The target was a carboxymuconolactone decarboxylase-like domain-containing protein.

Target sequence: MVEVFIQLTFYVGVPSVETAMRTANAVFEAGGVQYVPKHTYDTTISADELFELGKKSYEEHIGESTLYPVEDPDSVEMDVERLIDEYNWGAIYSRPNLDAQSRAICALSAMTVMGQYDRQIRRRIEGALRVGVTPQQIMEVFVHLILYGGYINSRTAMRVARSVFTEQGLAA

Starting binder sequence: SLVEELPDYALKLSERMQNKNIRFIAVISGFVVFAAQREKKTGDKEETEKLLKEFFEVILKELRQ

Predicted structure:
């Protein structure tokens, strides 16, 4: 559970995640469940090492393509892409306590509810398939999320997923 | 209210997901994002904490079954 919260900081920011995490901990403690997440972050790792870990995580979870190539390596946009690789793909995705399939479902769920998923959601659907999430599981996630993100967001995600399945010769 | 009933209803709809781990990852991720976006629109932190509390109470109950 904590790994889901940590990953969701990339989507909704730290303050909202802190509220959710504190609330969950309070509920579980009152219910007699002691949830003590394992500390796994290595504070000795350098930014360059995080970047290399991020490249490995990206290749494992997504593959070789990038959605938003930045032409100017000295631009502020490249600084943002570097931080995304270090933070999301390096620091978050390298953590051992949430498997690749669960990380894909977390990302798909967050993007579907937020509704910002043009080329981003396609890449994440492709990534989910790459790590072994089935077409049926992907579609079931989108159907479930109708309640939180609305019909239009889920219907659009399902249309993109069908396009990806067709390209890969899959059925759902 | 309808918003207060969402956690129980969402869990019912998610029962079609045969993999329990995938089911709970999707339900938790979706609701946390929903609650965060709602708080940003309303500014109502107390309502958001109440919704999250009710949601995690439903999650705990389901995990014990």
């Amino acid at each position: 559970m904590v790994e889901v919260f940590i990953q969701l900081t990339f989507y909704v920011g730290v303050p909202s995640v802190e509220t959710a995490m504190r609330t969950a901990n309070a509920v579980f403690e009152a219910g007699g469940v002691q949830y003590v997440p394992k500390h796994t972050y290595d504070t000795t790792i350098s930014a360059d090492e995080l970047f290399e870990l991020g490249k490995k995580s990206y290749e494992e979870h997504i593959g070789e393509s990038t959605l938003y190539p930045v032409e100017d390596p000295d631009s502020v946009e490249m600084d943002v892409e570097r931080l995304i690789d270090e933070y999301n793909w390096g620091a978050i995705y390298s953590r051992p306590n949430l498997d690749a399939q669960s990380r894909a479902i977390c990302a798909l769920s967050a993007m579907t509810v937020m509704g910002q998923y043009d080329r981003q959601i396609r890449r994440r659907i492709e990534g989910a398939l790459r790590v072994g999430v089935t077409p049926q599981q992907i579609m079931e996630v989108f159907v479930h999320l109708i309640l939180y993100g609305g019909y239009i967001n889920s219907r659009t995600a399902m249309r993109v997923a069908r396009s990806v399945f067709t390209e890969q010769g899959l059925a759902a | 209210s309808l918003v207060e009933e969402l956690p129980d209803y969402a869990l019912k709809l998610s029962e079609r997901m045969q993999n329990k781990n995938i089911r709970f990852i999707a339900v938790i991720s979706g609701f946390v994002v929903f609650a965060a976006q709602r708080e940003k629109k309303t500014g109502d932190k107390e309502e958001t904490e109440k919704l999250l509390k009710e949601f995690f109470e439903v999650i705990l109950k389901e995990l014990r079954q």

All structures and binding outcomes described here came from computation, and none was measured.

The first mutant was p.Phe56Tyr, in the binder's third helix, where the phenylalanine lay against target Phe5, Thr23, Ala24 and Val27. It was predicted to bind more weakly than the starting design, which remained the working design. Tyrosine kept those neighbours and hydrogen-bonded to the backbone of target Ala20, but that bond probably did not repay burying a hydroxyl in a mostly apolar patch.

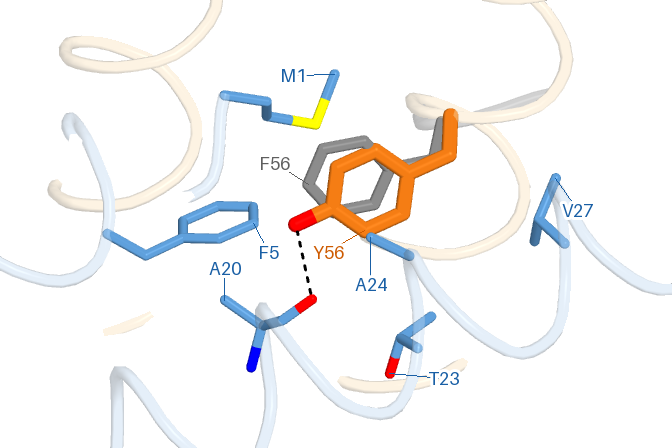
Binder p.Phe56Tyr beside target Phe5, Ala20, Thr23, Ala24 and Val27, with the old side chain gray, the new one orange and target residues blue. Only one of the repeated predictions is pictured each time, with dashes for its possible hydrogen bonds; the text follows the consensus of the predictions, so the two can differ.

Next came p.Val33Tyr/p.Lys40Val, in the second helix. Binder Val33 sat among target Val12, Ala110 and Val113, while Lys40 hydrogen-bonded to the Val12 backbone. The computed outcome was a large decline in binding. Tyr33 also reached target Tyr11 and Met114, and Val40 made no steady contact. Crowding by the ring, the lost hydrogen bond or both could have been responsible.

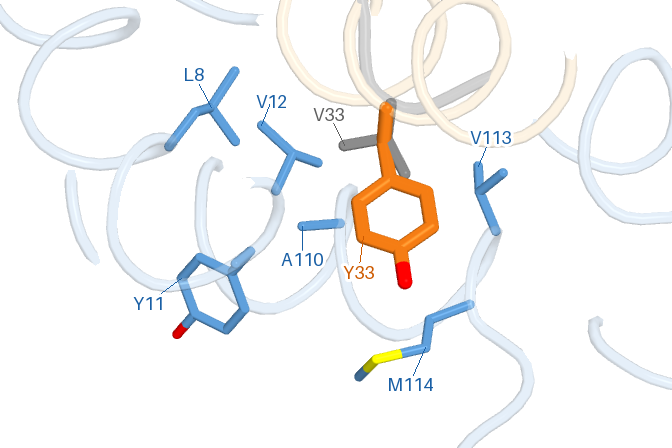
Binder p.Val33Tyr with target Tyr11, Val12, Ala110, Val113 and Met114.

The mutation p.Ile28Ser replaced a second-helix residue that rested on target Met1. Once it was introduced, the modelled binding became weaker. Serine only grazed target Met1 and Val4, suggesting that the isoleucine's hydrophobic bulk had been useful.

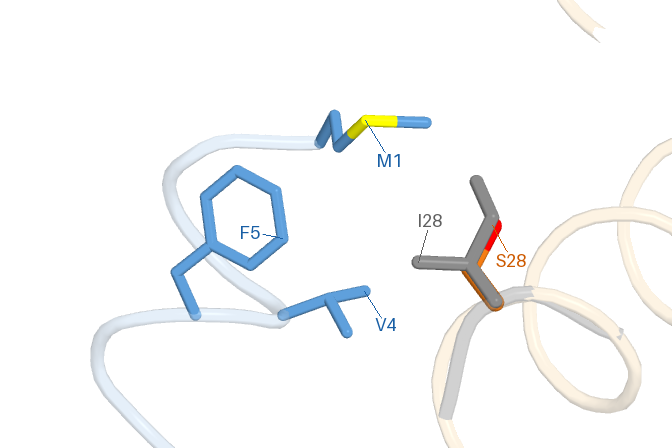
Binder p.Ile28Ser near target Met1, Val4 and Phe5.

In the first helix, p.Leu13Glu changed a leucine that touched target Leu147. This mutant was predicted to bind more strongly, and it became the working design. Glutamate made no steady target contact, so the interface offered no direct explanation. The surroundings did shift, with binder Arg23 gaining target His144 and binder Val27 gaining Tyr148, while binder Ala10 and Met17 lost contact with that region.

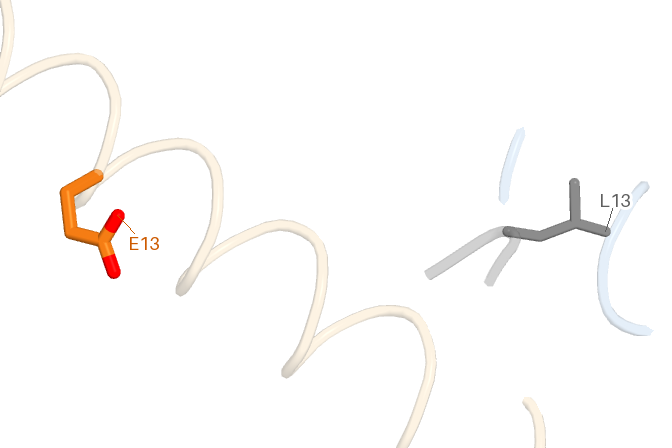
Binder p.Leu13Glu, with the old binder laid onto the new pose and no target residue near enough to draw.

The mutation p.Ser29Phe fell in the middle of the second helix, where serine met target Leu8 and Cys106. The predicted result was a decline in binding. The ring reached many more target residues, including Val4, Tyr11 and Ala110, but binder Ile25 lost Ser102, Ile105 and Cys106 on the target. The bulky side chain probably levered its neighbour out of place.

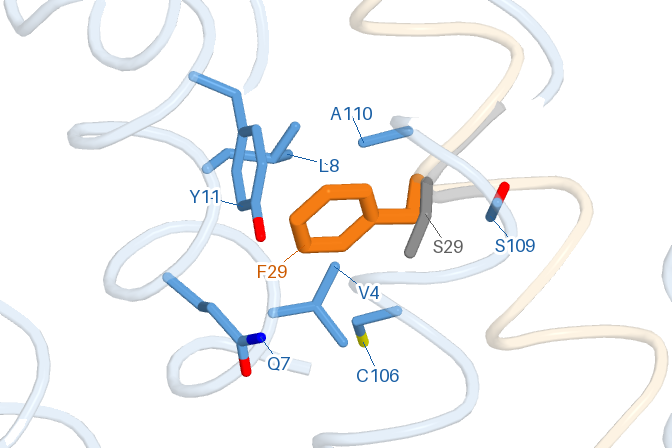
Binder p.Ser29Phe among target Val4, Leu8, Tyr11, Cys106 and Ala110.

The mutant p.Ala26Val/p.Ser29Asp altered that same serine along with an alanine facing target Val141. With both in place, the binder was modelled as neither tighter nor weaker, and the pair was not kept. Val26 extended to target His144 and Leu145, and Asp29 added Ser109. Modest growth seemed tolerable here, although opposing effects could have cancelled.

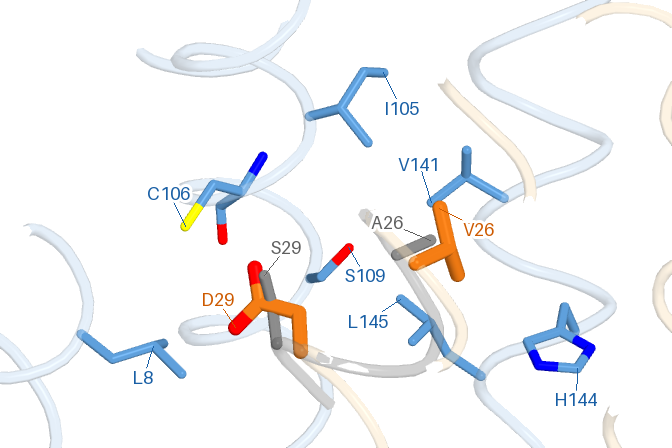
Binder p.Ala26Val/p.Ser29Asp with target Leu8, Cys106, Ser109, Val141, His144 and Leu145.

Further along the helix, p.Phe34His replaced a ring lying against target Tyr148. The mutant was expected to bind on par with the working design and was set aside. Histidine kept the contact and hydrogen-bonded to that tyrosine's backbone, perhaps offsetting its smaller apolar surface.

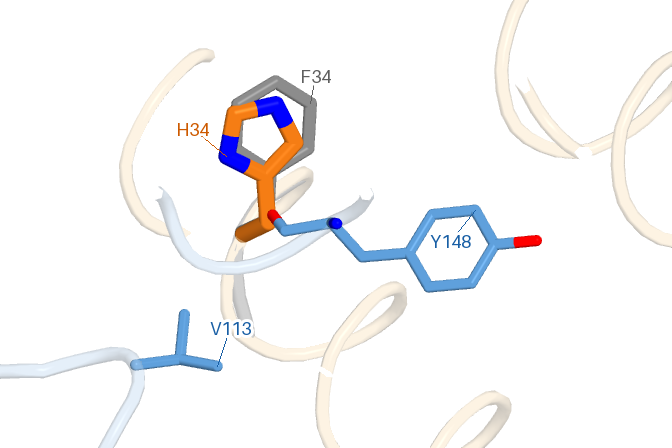
Binder p.Phe34His beside target Val113 and Tyr148.

The next change was p.Leu52Glu, at a third-helix leucine touching target Thr19, Ala20 and Thr23. Computed binding was essentially unchanged, so leucine stayed. Glutamate still met target Ala20 and Thr23, plausibly through its methylene groups, with the charge left toward solvent.

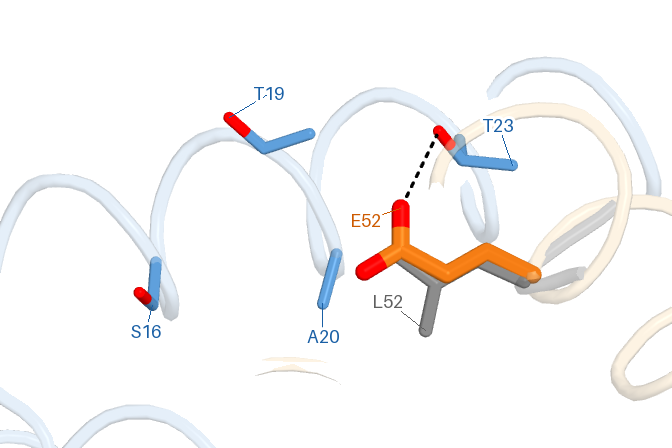
Binder p.Leu52Glu near target Thr19, Ala20 and Thr23.

In p.Phe56His/p.Arg64Tyr, the phenylalanine being replaced covered target Met1, Phe5, Thr23, Ala24 and Val27, and the arginine hydrogen-bonded to the backbone of target Gly31. Together the mutations made a weaker binder in the model. His56 formed hydrogen bonds to target Thr23 and the Ala24 backbone but lost Met1 and Phe5, while Tyr64 lay against target Phe28. The pattern echoed p.Phe56Tyr, where a more polar ring also fared worse, though the effects could not be separated here.

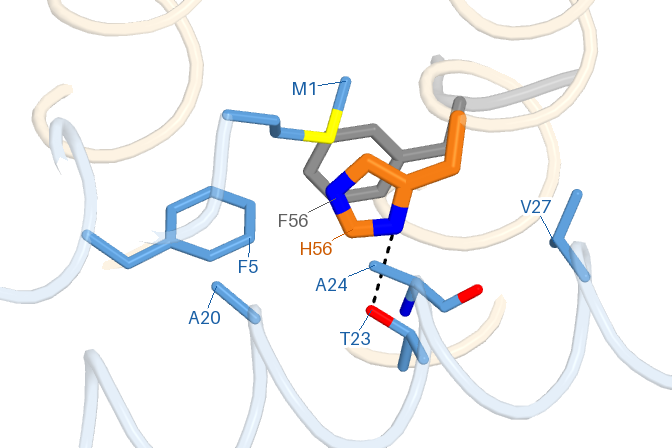
Binder p.Phe56His with target Met1, Phe5, Thr23, Ala24 and Val27.

The mutation p.Phe34Trp returned to the ring next to target Tyr148. Predicted binding matched the working design, which was retained. Tryptophan met the same tyrosine and found no new partner, suggesting room for aromatics of different sizes.

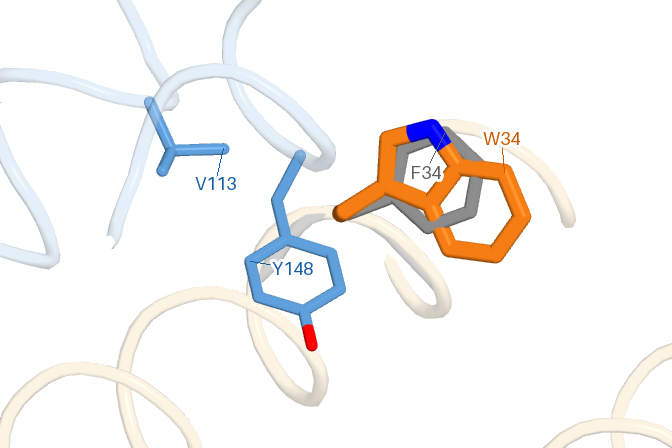
Binder p.Phe34Trp beside target Val113 and Tyr148.

Then came p.Glu57Ala, at a third-helix glutamate resting on target Val27. The computed outcome was no real change, and the mutation was dropped. Alanine scarcely reached the valine, so the original contact had probably contributed little.

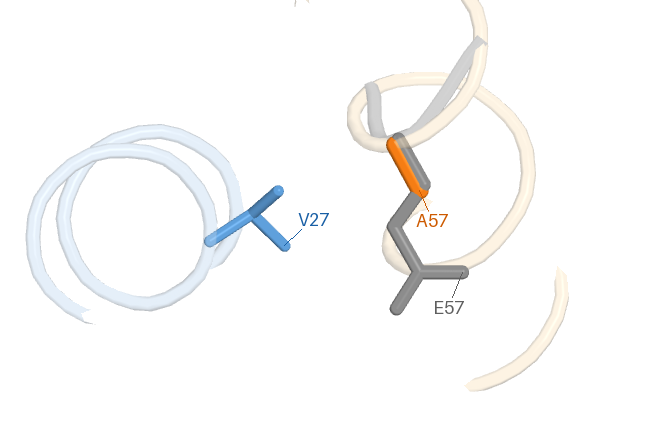
Binder p.Glu57Ala near target Val27.

The mutation p.Phe31Tyr affected another second-helix ring touching target Tyr148. Once it was made, predicted binding was neither tighter nor weaker, and phenylalanine stayed. The ring contact survived, presumably with room for the hydroxyl. Binder Lys40 lost its hydrogen bond to the target Val12 backbone without evident net cost.

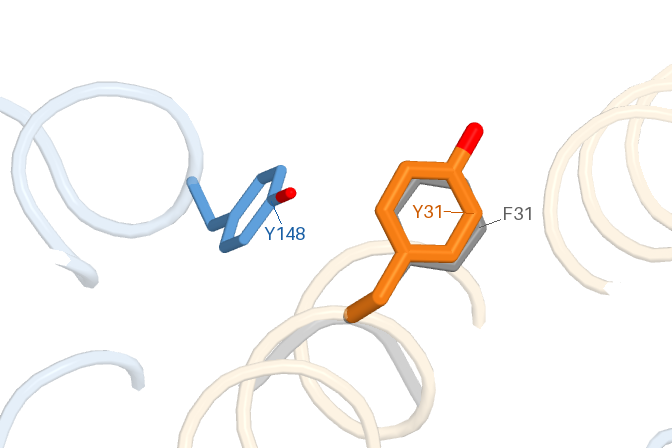
Binder p.Phe31Tyr against target Tyr148.

With p.Gln37Leu, the substitution fell on a second-helix glutamine contacting target Met114. This mutant was predicted to bind about as well as the working design and was not adopted. Leucine kept the same partner, so extra hydrophobicity apparently added little.

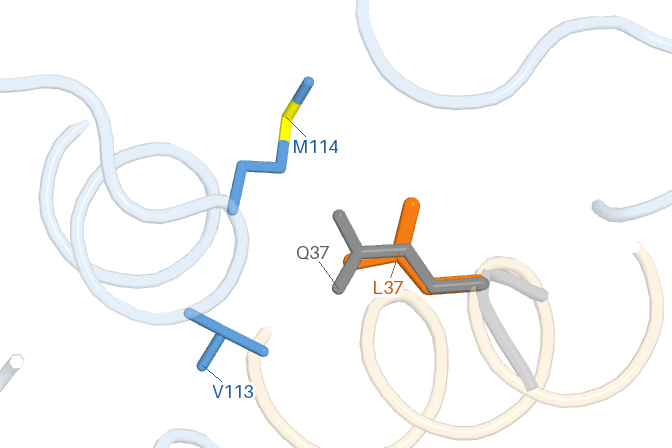
Binder p.Gln37Leu beside target Val113 and Met114.

The mutant p.Ala26Phe/p.Val32Tyr changed two small second-helix residues: the alanine facing target Val141 and a valine nestled among target Phe5, Leu8 and Ala20. Predicted binding declined sharply. The complex could not be modelled with confidence, so no new contacts could be trusted. Rings in such close quarters probably prevented the helix from seating, but neither mutation could be singled out.

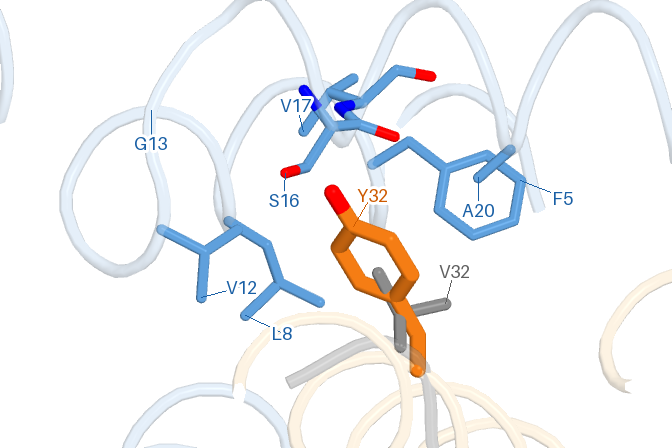
Binder p.Val32Tyr with target Phe5, Leu8, Val12 and Ala20.

The mutation p.Gly30Val added a side chain where the second helix only skimmed target Ser109, Val113, Leu145 and Tyr148. With it, the modelled binder became weaker. Valine engaged all of these and target His144, but binder Ser29 lost target Leu8, and binder Arg23 and Val27 lost His144 and Tyr148, respectively. Despite new first-helix contacts with target Tyr148, the likely problem was that glycine had allowed a closer fit.

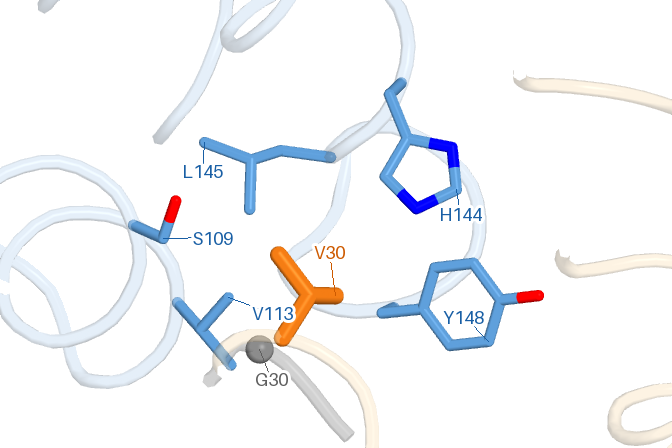
Binder p.Gly30Val among target Ser109, Val113, His144, Leu145 and Tyr148.

Near the binder's C-terminus, p.Leu63Ile exchanged a leucine that just brushed target Phe28. Binding was expected to equal that of the working design, which stayed as it was. Isoleucine was equally marginal, as suited a similar residue at the periphery.

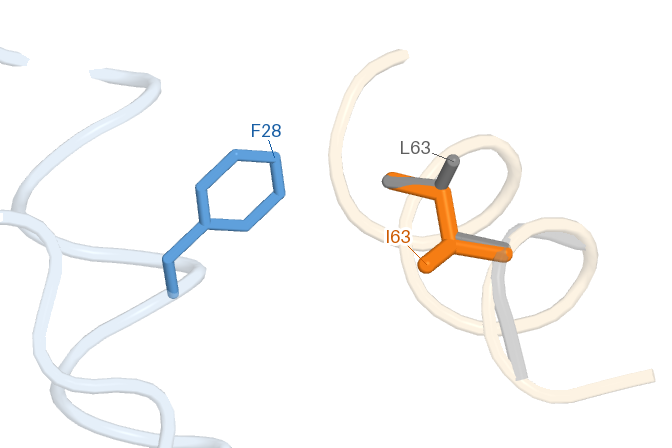
Binder p.Leu63Ile near target Phe28.

The neighbouring change, p.Arg64Thr, removed the arginine that hydrogen-bonded to the backbone of target Gly31. The predicted outcome was no change in binding, and arginine was retained. Threonine had no lasting target contact, implying that this bond at the helix end was dispensable.

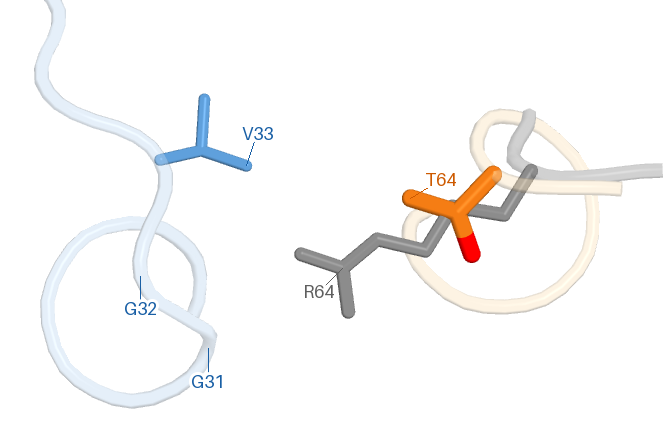
Binder p.Arg64Thr near target Gly31, Gly32 and Val33.

At the start of the second helix, p.Ile22Phe replaced an isoleucine touching target Ile105 and Gln137. Once it was introduced, the binder became tighter in the model, and this mutant became the working design. Phenylalanine kept both partners and added target Gln101 and Val133, probably covering surface that isoleucine could not reach. The first helix also engaged more closely, with binder Glu13 now hydrogen-bonding to target His144.

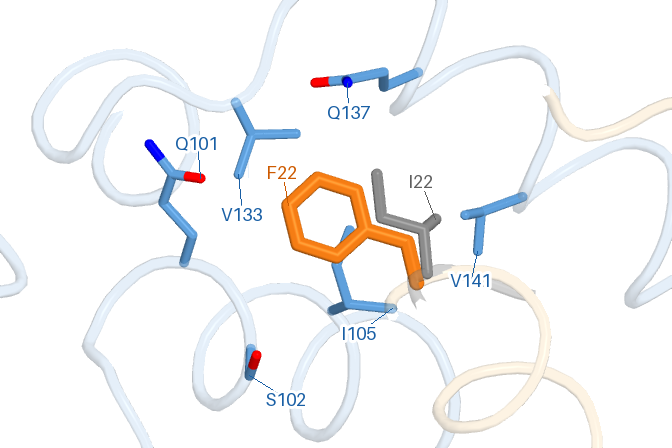
Binder p.Ile22Phe among target Gln101, Ile105, Val133 and Gln137.

The mutant p.Met17Ile/p.Phe34Trp combined a change at a loop methionine, which lay on target Glu140, Val141 and His144, with one at the ring beside target Tyr148. It was predicted to bind more strongly than the working design, and both mutations were kept. Each new residue retained its predecessor's partners, while binder Glu13, Ser14 and Arg16 closed in on target His144. Tryptophan alone had been neutral in an earlier background, hinting that the less flexible isoleucine helped settle the loop, but isoleucine was never tested alone.

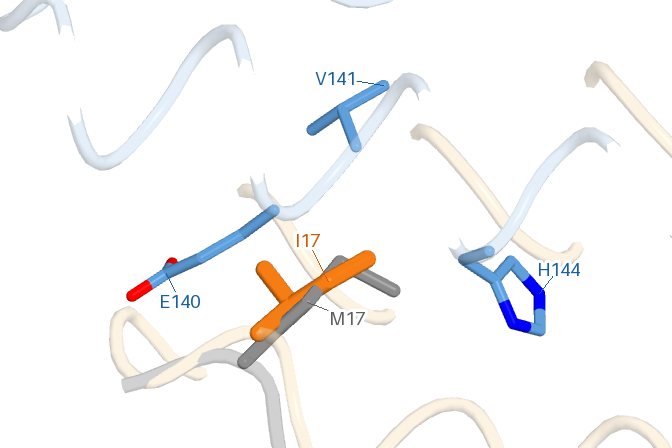
Binder p.Met17Ile against target Glu140, Val141 and His144.

That mutant was the best design overall. It carried p.Leu13Glu/p.Met17Ile/p.Ile22Phe/p.Phe34Trp, had a confidently modelled interface and was predicted to bind far better than the starting design.

Final binder sequence: SLVEELPDYALKESERIQNKNFRFIAVISGFVVWAAQREKKTGDKEETEKLLKEFFEVILKELRQ

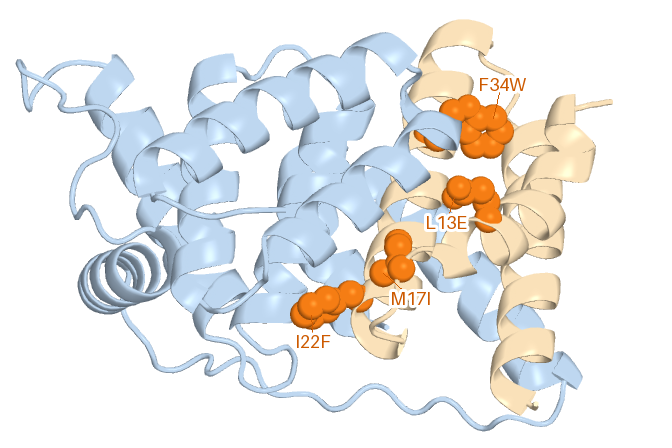
The final complex, with the target pale blue, the binder pale orange and side chains that differ from the start shown as orange spheres.

For this target, the predictions favored a closely seated second helix with compact residues along its middle: glycine at binder position 30, small side chains at 26 and 29, and valines at 32 and 33 toward target Leu8 and Val12. Every mutant that put a ring at 26, 29, 32 or 33 was predicted to bind worse, although only position 29 was tested that way alone. Hydrophobic bulk was favored around this stretch, with Phe22 against target Ile105 and Val133, Ile28 against target Met1, and Phe56 on the patch from target Phe5 to Val27. Binder positions 31 and 34 accepted each aromatic tried beside target Tyr148.

Near target His144, the favored design had glutamate at binder position 13 and isoleucine at 17, while positions 37, 52, 57, 63 and 64 tolerated substitution. The predictions argued against crowding the central helix, trimming Ile28 to a small polar residue or making the ring at 56 more polar, even when such changes brought extra contacts or hydrogen bonds.